# Predicted effects of sequential replacements in a nanobody against a DUF1492 domain-containing protein

The target was a DUF1492 domain-containing protein from Clostridium sp.; the sequence shown may be one domain of it.

Target sequence: MTYQEKVKFLKRYQQIDMEINQLLLEKSEIFALGTKITPTYSNMPKGTGTSDKVQSTIEKLEAQENKINQKVDLLYKVKEDIEKTLYTVKDDTLRVLLRYRYINGLTWEKIAVNMHYTYQWVCKLHGEALRKLRVDSN

The site was mostly helical. One helical stretch offered Asp17, Ile20, Asn21, Leu24, Leu25 and Glu29, a second Glu65, Ile68, Asn69, Val72, Leu75 and Tyr76, and a loop near Lys36 lay at the edge. It thus combined nonpolar patches with charged and amide side chains.

The binder was a nanobody, whose three variable loops (CDR1 to CDR3) supplied most of the contacts.

Starting nanobody: EVQLVESGGGLVQPGGSLRLSCTASGMIDSLRIMGWYRQAPGNQRELAATISNGGSAVYADSVKGRFTISRDKNTVYLQMNSLKPEDTAVYYCHLTLYSIGSGLQDYWGQGTQVTVSS

This is the structural model for those sequences.
Amino acid sequence: MTYQEKVKFLKRYQQIDMEINQLLLEKSEIFALGTKITPTYSNMPKGTGTSDKVQSTIEKLEAQENKINQKVDLLYKVKEDIEKTLYTVKDDTLRVLLRYRYINGLTWEKIAVNMHYTYQWVCKLHGEALRKLRVDSN
Amino acid sequence: EVQLVESGGGLVQPGGSLRLSCTASGMIDSLRIMGWYRQAPGNQRELAATISNGGSAVYADSVKGRFTISRDKNTVYLQMNSLKPEDTAVYYCHLTLYSIGSGLQDYWGQGTQVTVSS
Repeated sequence: MTYQEKVKFLKRYQQIDMEINQLLLEKSEIFALGTKITPTYSNMPKGTGTSDKVQSTIEKLEAQENKINQKVDLLYKVKEDIEKTLYTVKDDTLRVLLRYRYINGLTWEKIAVNMHYTYQWVCKLHGEALRKLRVDSN
Repeated sequence: EVQLVESGGGLVQPGGSLRLSCTASGMIDSLRIMGWYRQAPGNQRELAATISNGGSAVYADSVKGRFTISRDKNTVYLQMNSLKPEDTAVYYCHLTLYSIGSGLQDYWGQGTQVTVSS
């Protein structure tokens, strides 16, 4: 695997996590619209009424929850795959650095503070960690 | 088990301010969305505000510009300014998390009364 392919593999956890957060915010918006009492356009023709709005909202919430649950299942599978892959790096310091970055989501600056390294040293260690990382191609 | 501890409700005059807080304990490293819903007598429970672990917030139109949601790890705050009698309700802390095997889970606080009257 190339350097860029390894980074893409390791970033999958954070990417799915961000997608789940967006789906959760969308769920909140569906709920807010479905429970809104104030009509915005009182002169417009009403649809089929309040019970139809409630039923449509319930259906949208259920569909959104199914999407979220599917992504949650994927998130935990990807986390497990990444955690197993991190153990291909024998050096404990390099493994901690990768976990800080790709599981905990820390910035490079925060990693440097936590490990008591310079920013430049963290970047060097990251490169070494990726060289030692063995990712299954499948 | 997740537990929610709410505080900050009470009686206030119109135009006044209150700050609600809610702290989650238990599976806190799985927290995704925290927020506040409210329910006045005879009404459905409605969203007041939510905030993600990334800091993105959603507000109901009725509270925009007056309420501000913020979050520090497992604690969510609702700063309520320029309070009106129609803000009188029980305010419920809400959180959503997910876990292996259980999927998406919602938890609700016991509620705290906010009363806005002269």

Residues are numbered sequentially along each chain, not by an antibody scheme. Every structure and every effect described here was computed; none was measured. Each mutant was compared with the running best, which at first was the starting nanobody.

## 1. Ala57Thr + Gly103Ala + Leu104Asp

Here Ala57Thr + Gly103Ala + Leu104Asp was examined. Binding to the target was predicted to be diminished by it, and the running best stayed. Leu104, in CDR3, had packed against target Leu24 and Ile68, whereas Ala57 (CDR2) and Gly103 (CDR3) had made no steady contact. The mutant could not be placed reliably, so its new contacts are unknown. A plausible inference is that the charge of Asp104 suited this nonpolar patch poorly.

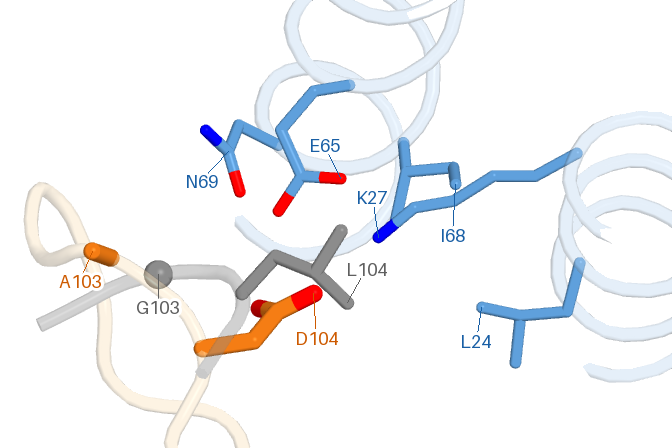
Close-up of Leu104Asp and Gly103Ala, with the old side chains in gray, the new ones in orange and target residues Leu24, Lys27, Glu65, Ile68 and Asn69 in blue. Each close-up shows one of several predicted models, with close polar atoms joined by dashes; the description keeps to bonds found in a majority of the models.

## 2. Val58Arg + Ser99Asp + Asp106Asn

Following Val58Arg + Ser99Asp + Asp106Asn, the complex with the target was predicted to be less stable; the running best was kept. Val58, in CDR2, had packed on target Glu29. In CDR3, Ser99 had only grazed Tyr76, and Asp106 had only grazed Lys27. No trustworthy placement emerged for the new side chains. Arg58 may have brought charge to a position that a nonpolar side chain had served, but the three effects cannot be separated.

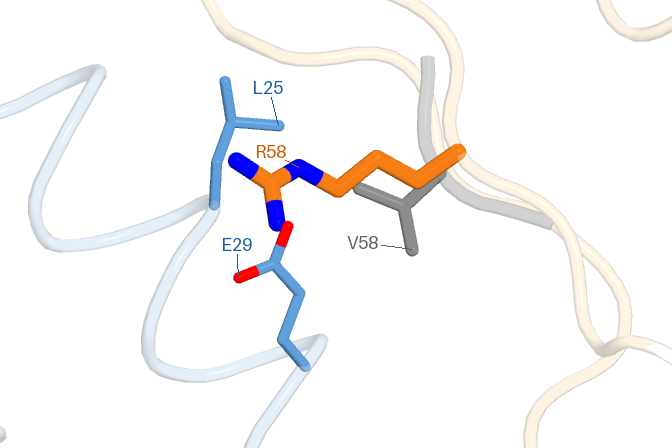
Close-up of Val58Arg, the variant laid onto the earlier design's pose, with target residues Leu25 and Glu29.

## 3. Ser52Val

Of the two, the running best and the Ser52Val variant, the better predicted binder of the target was neither, and the running best remained in place. Ser52, in CDR2, had packed on target Leu25; Val52 packed on both Leu25 and Asn21. Elsewhere, Ile33 lost its packing on Leu25, Thr96 on Leu24 and Tyr98 on Ile20. The local gain was probably offset by these losses.

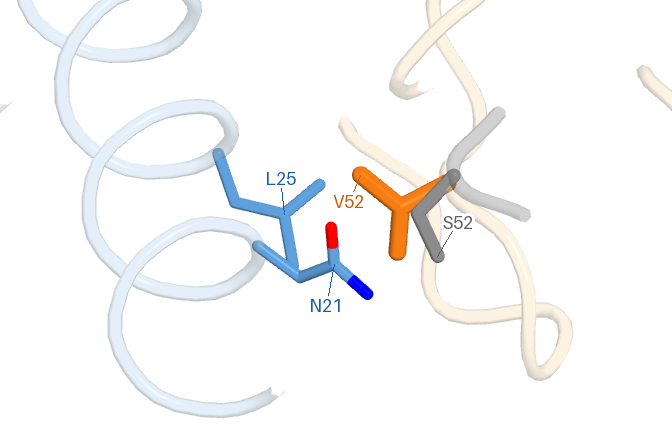
Close-up of Ser52Val, with target residues Asn21 and Leu25.

## 4. Ile33Leu + Ile100Thr + Asp106His

Here Ile33Leu + Ile100Thr + Asp106His was examined. Binding to the target was predicted to be greatly enhanced by it, and the mutant became the running best. In CDR1, Leu33 kept the packing of Ile33 on target Leu24 and Leu25. In CDR3, Thr100 still packed on Tyr76, while His106 formed a hydrogen bond to Glu65 where Asp106 had only skimmed Lys27. Removing a negative charge near Glu65 may have helped, although the trio was not tested separately.

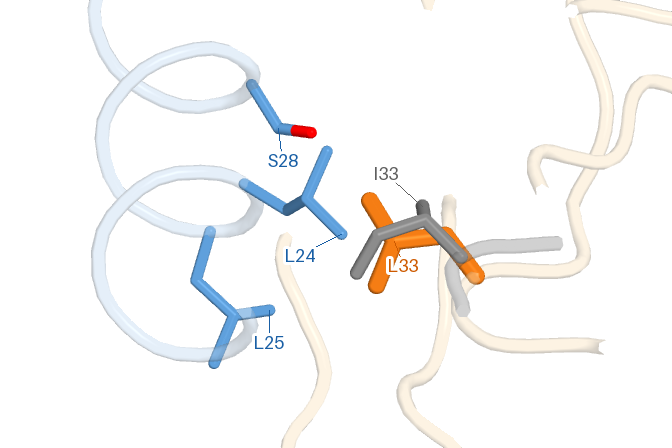
Close-up of Ile33Leu, with target residues Leu24, Leu25 and Ser28.

## 5. Tyr98Ile

Following Tyr98Ile, the complex with the target was predicted to be more stable, and the replacement was carried forward. Tyr98, in CDR3, had hydrogen-bonded to target Asp17, packed on Ile20, Val72, Leu75 and Tyr76, and made a backbone hydrogen bond to Tyr76. Ile98 packed on Val72 alone. Meanwhile Arg32 gained a hydrogen bond to Asn21, and Leu104 gained packing on Glu65. The contacts alone would not have foretold the improvement; perhaps a smaller, wholly nonpolar side chain fits better here.

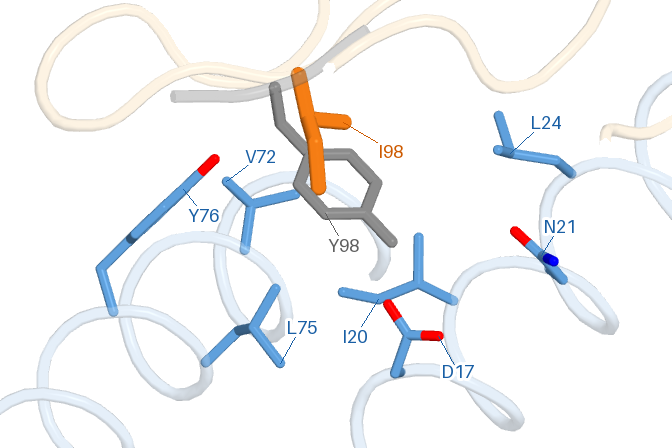
Close-up of Tyr98Ile, with target residues Asp17, Ile20, Asn21, Leu24, Val72, Leu75 and Tyr76.

## 6. Asn53Arg + Gly103Ser + Leu104Arg

Of the two, the running best and the Asn53Arg + Gly103Ser + Leu104Arg variant, the better predicted binder of the target was, by a wide margin, the running best, which was retained. In CDR2, Arg53 exchanged a hydrogen bond with target Asn21 for a salt bridge with Asp17. In CDR3, Ser103 made no steady contact. Arg104 gained a salt bridge with Glu65 but lost the packing of Leu104 on Leu24 and its backbone hydrogen bond to Asn69. Repulsion between Arg104 and nearby Lys27 may have contributed.

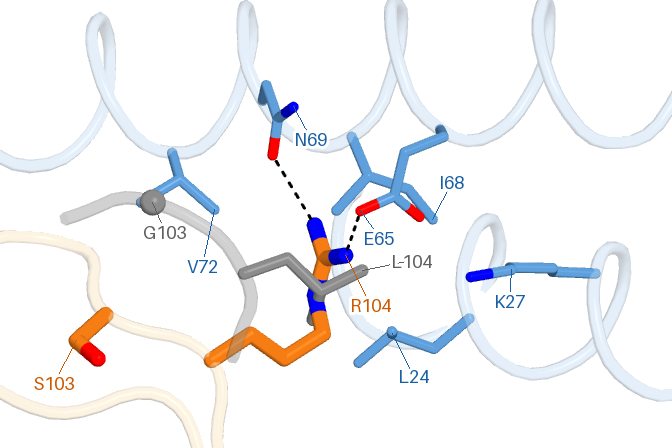
Close-up of Leu104Arg and Gly103Ser, with target residues Leu24, Lys27, Glu65, Ile68, Asn69 and Val72.

## 7. Leu33Ile + Thr100Ile + Leu104Val

Here Leu33Ile + Thr100Ile + Leu104Val was examined. Binding to the target was predicted to be essentially unaffected by it, so the running best did not change. Ile33 still packed on target Leu24, and Ile100 on Tyr76. Val104 lost Leu24 but packed on Glu65, Ile68 and Asn69 and kept the backbone hydrogen bond to Asn69. The new side chains were all nonpolar, which probably preserved much of the packing.

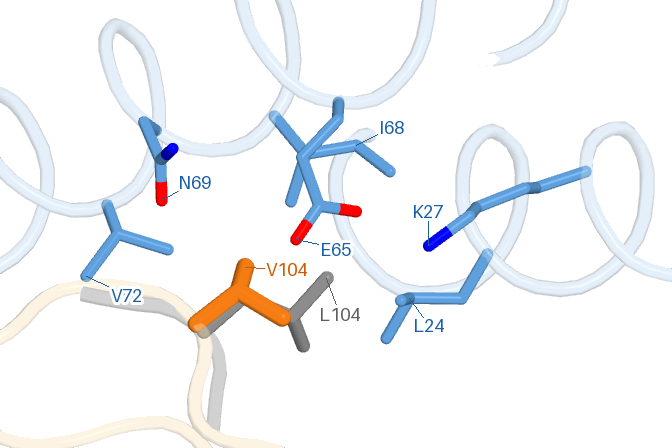
Close-up of Leu104Val, with target residues Leu24, Lys27, Glu65, Ile68, Asn69 and Val72.

## 8. Leu33Tyr

Following Leu33Tyr, the complex with the target was predicted to be far less stable, and the running best stood. Leu33, in CDR1, had packed on target Leu24. Tyr33 reached more of the target, packing on Asp17, Ile20, Asn21 and Leu24 and hydrogen-bonding to Asp17. The whole pose shifted, however: Arg32 lost its packing on Leu24, and both Arg32 and Asn53 lost their hydrogen bonds to Asn21. The larger aromatic side chain was probably too bulky for the earlier arrangement.

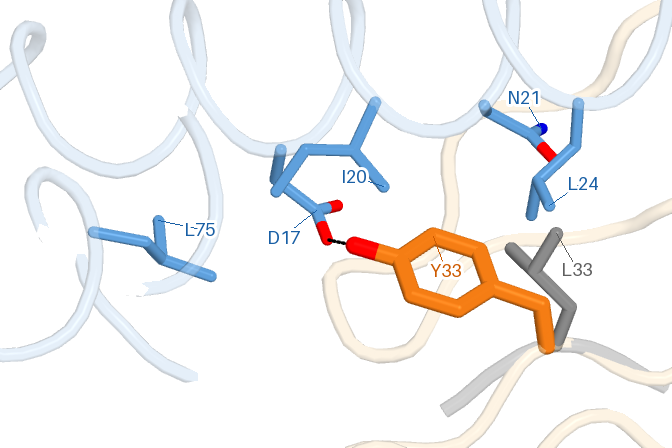
Close-up of Leu33Tyr, the old binder laid onto the new pose, with target residues Asp17, Ile20, Asn21, Leu24 and Leu75.

## 9. Tyr59Arg

Of the two, the running best and the Tyr59Arg variant, the better predicted binder of the target was neither, and Tyr59 was kept. This CDR2 residue had only brushed target Ala32, and Arg59 made no steady contact. Leu104 lost its packing on Glu65. A position so lightly engaged probably contributes little to binding.

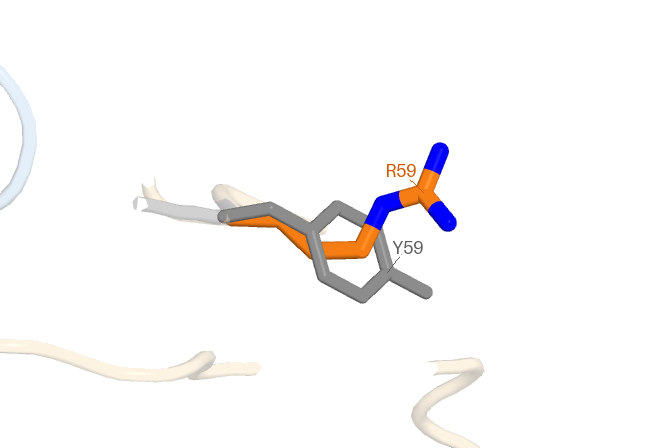
Close-up of Tyr59Arg, with no target residue close enough to be drawn.

## 10. Arg32Lys + Asn53Leu + Thr96Leu

Here Arg32Lys + Asn53Leu + Thr96Leu was examined. Binding to the target was predicted to be diminished by it, and the running best was unchanged. In CDR1, Lys32 reproduced the contacts of Arg32: a salt bridge with target Asp17, a hydrogen bond to Asn21 and packing on Leu24. In CDR3, Leu96 packed on Leu24. Leu53, in CDR2, lost the hydrogen bond of Asn53 to Asn21, as expected of a nonpolar side chain, and Leu104 lost its backbone hydrogen bond to Asn69. The share of each replacement is unresolved.

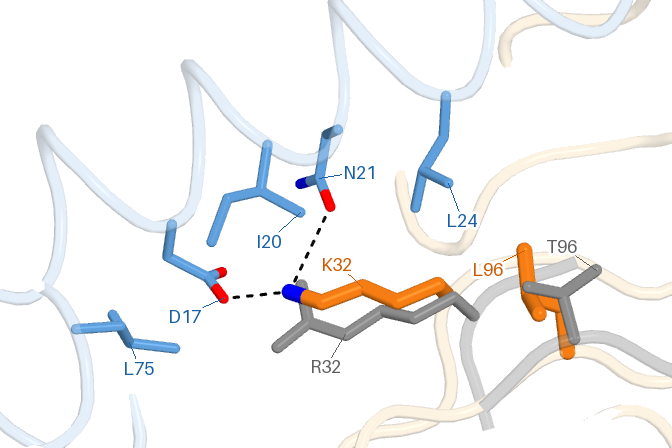
Close-up of Arg32Lys and Thr96Leu, with target residues Asp17, Ile20, Asn21, Leu24 and Leu75.

## 11. Arg32Asn + Ser56Ala + Leu104Pro

Following Arg32Asn + Ser56Ala + Leu104Pro, the complex with the target was predicted to be much less stable; the running best was retained. The replacements removed Arg32, which bridged to target Asp17, Ser56, which packed on Leu25 from CDR2, and Leu104, which packed on Leu24, Glu65 and Ile68. No dependable pose was obtained. Asn32 has no positive charge to pair with Asp17, a likely but unisolated cost.

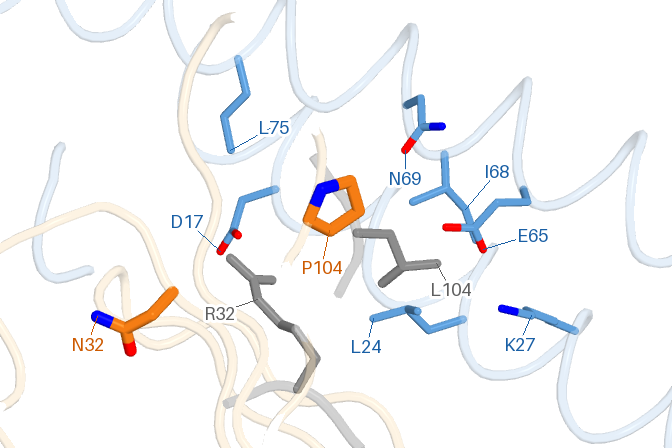
Close-up of Leu104Pro and Arg32Asn, with target residues Asp17, Leu24, Lys27, Glu65, Ile68, Asn69 and Leu75.

## 12. Val58Leu + Leu97Gln + Gly103Lys

Of the two, the running best and the Val58Leu + Leu97Gln + Gly103Lys variant, the better predicted binder of the target was the variant, which became the running best. In CDR2, Leu58 packed on target Ser28 and Glu29, as Val58 had. In CDR3, Gln97, like Leu97, made no steady contact, while Lys103 packed on Asn69, which Gly103 had barely reached. The longer side chain of Lys103 may have helped, but the three replacements were not separated.

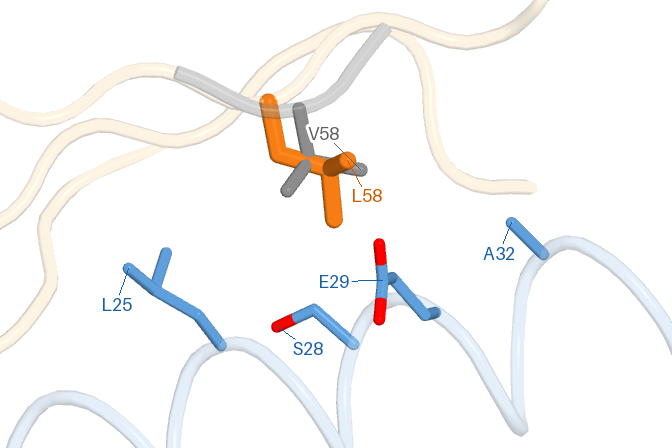
Close-up of Val58Leu, with target residues Leu25, Ser28, Glu29 and Ala32.

## 13. Leu104Tyr

Here Leu104Tyr was examined. Binding to the target was predicted to be diminished by it, and Leu104 was kept. Tyr104 retained the packing on target Leu24, Glu65 and Ile68 and the backbone hydrogen bond to Asn69, and it added a hydrogen bond to Lys27. Yet His106 lost its hydrogen bond to Glu65. The bulkier aromatic side chain may have disturbed its neighbor.

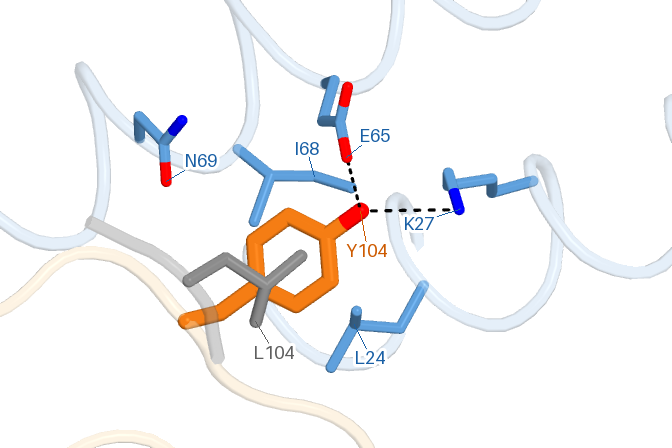
Close-up of Leu104Tyr, with target residues Leu24, Lys27, Glu65, Ile68 and Asn69.

## 14. Leu33Tyr + Ser99Ile + Leu104His

Following Leu33Tyr + Ser99Ile + Leu104His, the complex with the target was predicted to be far less stable, and the running best held. Tyr33 packed on target Asn21 and Leu24, losing Leu25. Ile99 made no steady contact, and His104 hydrogen-bonded to Asn69 but lost Leu24. The pose moved, and framework residues Tyr37 and Leu47 lost their packing on Phe31 and Ala32. The bulk of Tyr33 may again have been at fault, though it was not tested alone here.

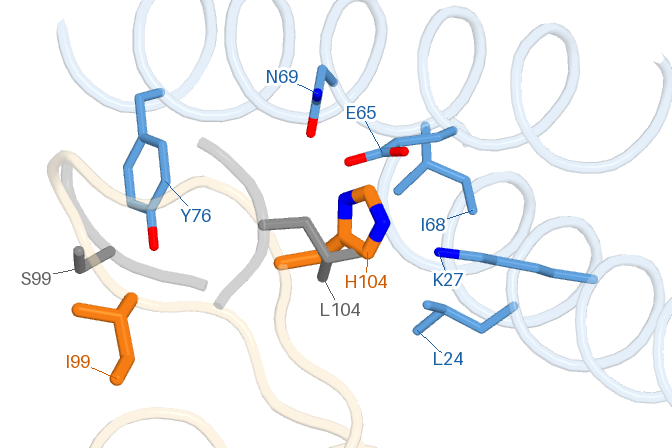
Close-up of Leu104His and Ser99Ile, with target residues Leu24, Lys27, Glu65, Ile68, Asn69 and Tyr76.

## 15. Leu33Ile + Ile98Trp + Leu104Trp

Of the two, the running best and the Leu33Ile + Ile98Trp + Leu104Trp variant, the better predicted binder of the target was clearly the running best, by a large margin, and it was kept. Ile98 had packed on target Val72 and Tyr76, and Leu104 on Leu24, Glu65 and Ile68. The variant's pose was too uncertain to interpret. Two large Trp side chains probably crowded a surface previously met by smaller ones.

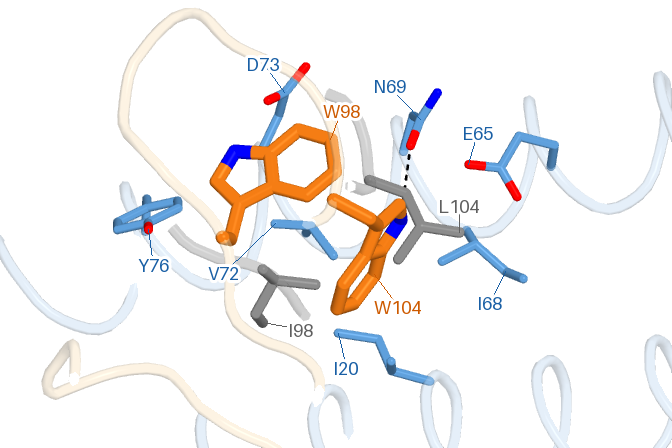
Close-up of Leu104Trp and Ile98Trp, with target residues Ile20, Glu65, Ile68, Asn69, Val72, Asp73 and Tyr76.

## 16. Arg32Gln + Leu33Ile + His106Arg

Here Arg32Gln + Leu33Ile + His106Arg was examined. Binding to the target was predicted to be greatly diminished by it, and the running best stayed. At stake were the salt bridge of Arg32 with target Asp17, the packing of Leu33 on Leu24 and Leu25, and the hydrogen bond of His106 to Glu65. The new contacts could not be modelled with confidence. Neutral Gln32 cannot form a salt bridge with Asp17, which may explain part of the loss.

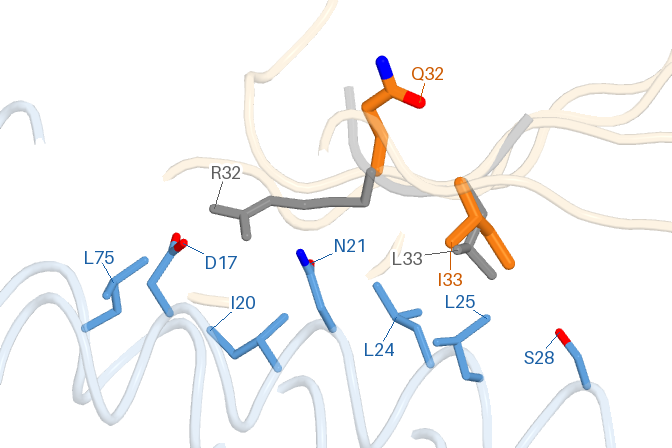
Close-up of Leu33Ile and Arg32Gln, the variant laid onto the earlier design's pose, with target residues Asp17, Ile20, Asn21, Leu24, Leu25, Ser28 and Leu75.

## 17. Ile98Tyr + Ser99Lys + Thr100Val

Following Ile98Tyr + Ser99Lys + Thr100Val, the complex with the target was predicted to be far less stable, so none of the three was adopted. Tyr98 regained a hydrogen bond to target Asp17 and packed on Val72, Leu75 and Tyr76. Lys99 barely met Tyr76, and Val100 packed on it as Thr100 had. The contacts do not account for the loss, although it agrees with the earlier preference for a smaller, nonpolar residue 98.

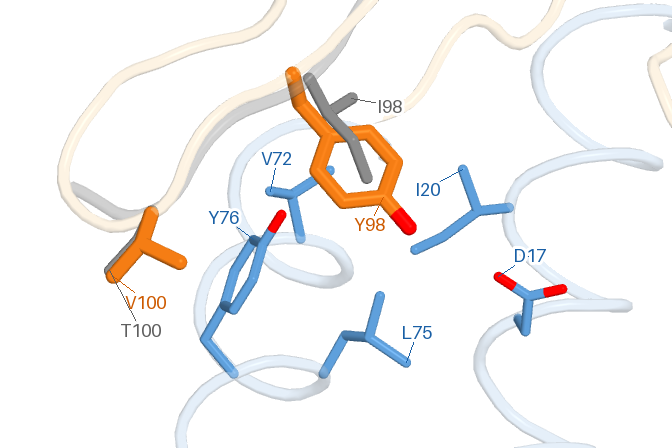
Close-up of Ile98Tyr and Thr100Val, with target residues Asp17, Ile20, Val72, Leu75 and Tyr76.

## Overall best design

The overall best was the running best established by mutant 12. It differed from the starting nanobody by Ile33Leu + Val58Leu + Leu97Gln + Tyr98Ile + Ile100Thr + Gly103Lys + Asp106His, and was predicted to bind far better.

Final nanobody: EVQLVESGGGLVQPGGSLRLSCTASGMIDSLRLMGWYRQAPGNQRELAATISNGGSALYADSVKGRFTISRDKNTVYLQMNSLKPEDTAVYYCHLTQISTGSKLQHYWGQGTQVTVSS

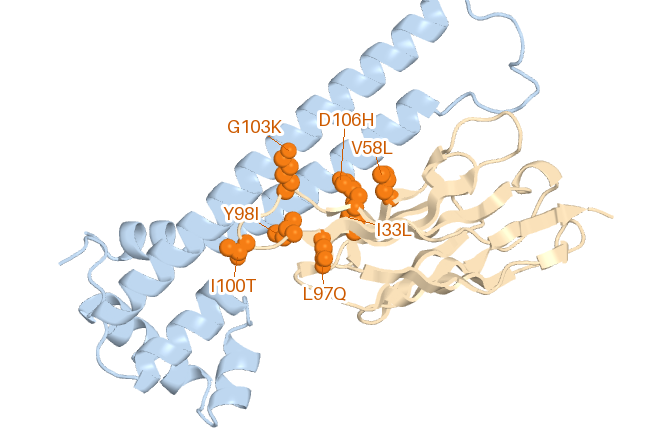
The whole final complex, with the target in pale blue, the binder in pale orange and the side chains that differ from the start as orange spheres.

## What this target wants from a binder

The predictions favored a positive charge at binder residue 32, facing target Asp17. Arg was best; Lys kept the contacts but came within a weaker trio, and neutral Asn and Gln appeared only in much weaker ones. Asn53 added a hydrogen bond to Asn21, and both mutants that replaced it were weaker, though never by that change alone.

Residue 33 called for a compact aliphatic side chain against Leu24 and Leu25. Leu served well and Ile was tolerated in one trio, while Tyr alone was strongly disfavored. Residue 98 favored Ile over Tyr, as the single replacement showed, and Trp fared badly in company.

Leu104 was central, lying against Leu24, Glu65 and Ile68. Val was tolerated in a trio, and Tyr alone was worse. Asp, Arg, Pro, His and Trp all occurred in weaker combinations, so charge and bulk are best avoided there. His106, facing Glu65, and an aliphatic residue 58, beside Ser28 and Glu29, arrived with improvements but were not isolated; the same doubt covers Lys103 and Gln97. Thr100 and Ile100 could not be ranked against each other.

Residues 52 and 59 tolerated their single replacements, so changes there promise little. Above all, extra contacts did not guarantee a better prediction: Tyr at 33, 98 or 104 gained or regained hydrogen bonds, yet every mutant that introduced it was predicted to bind less well.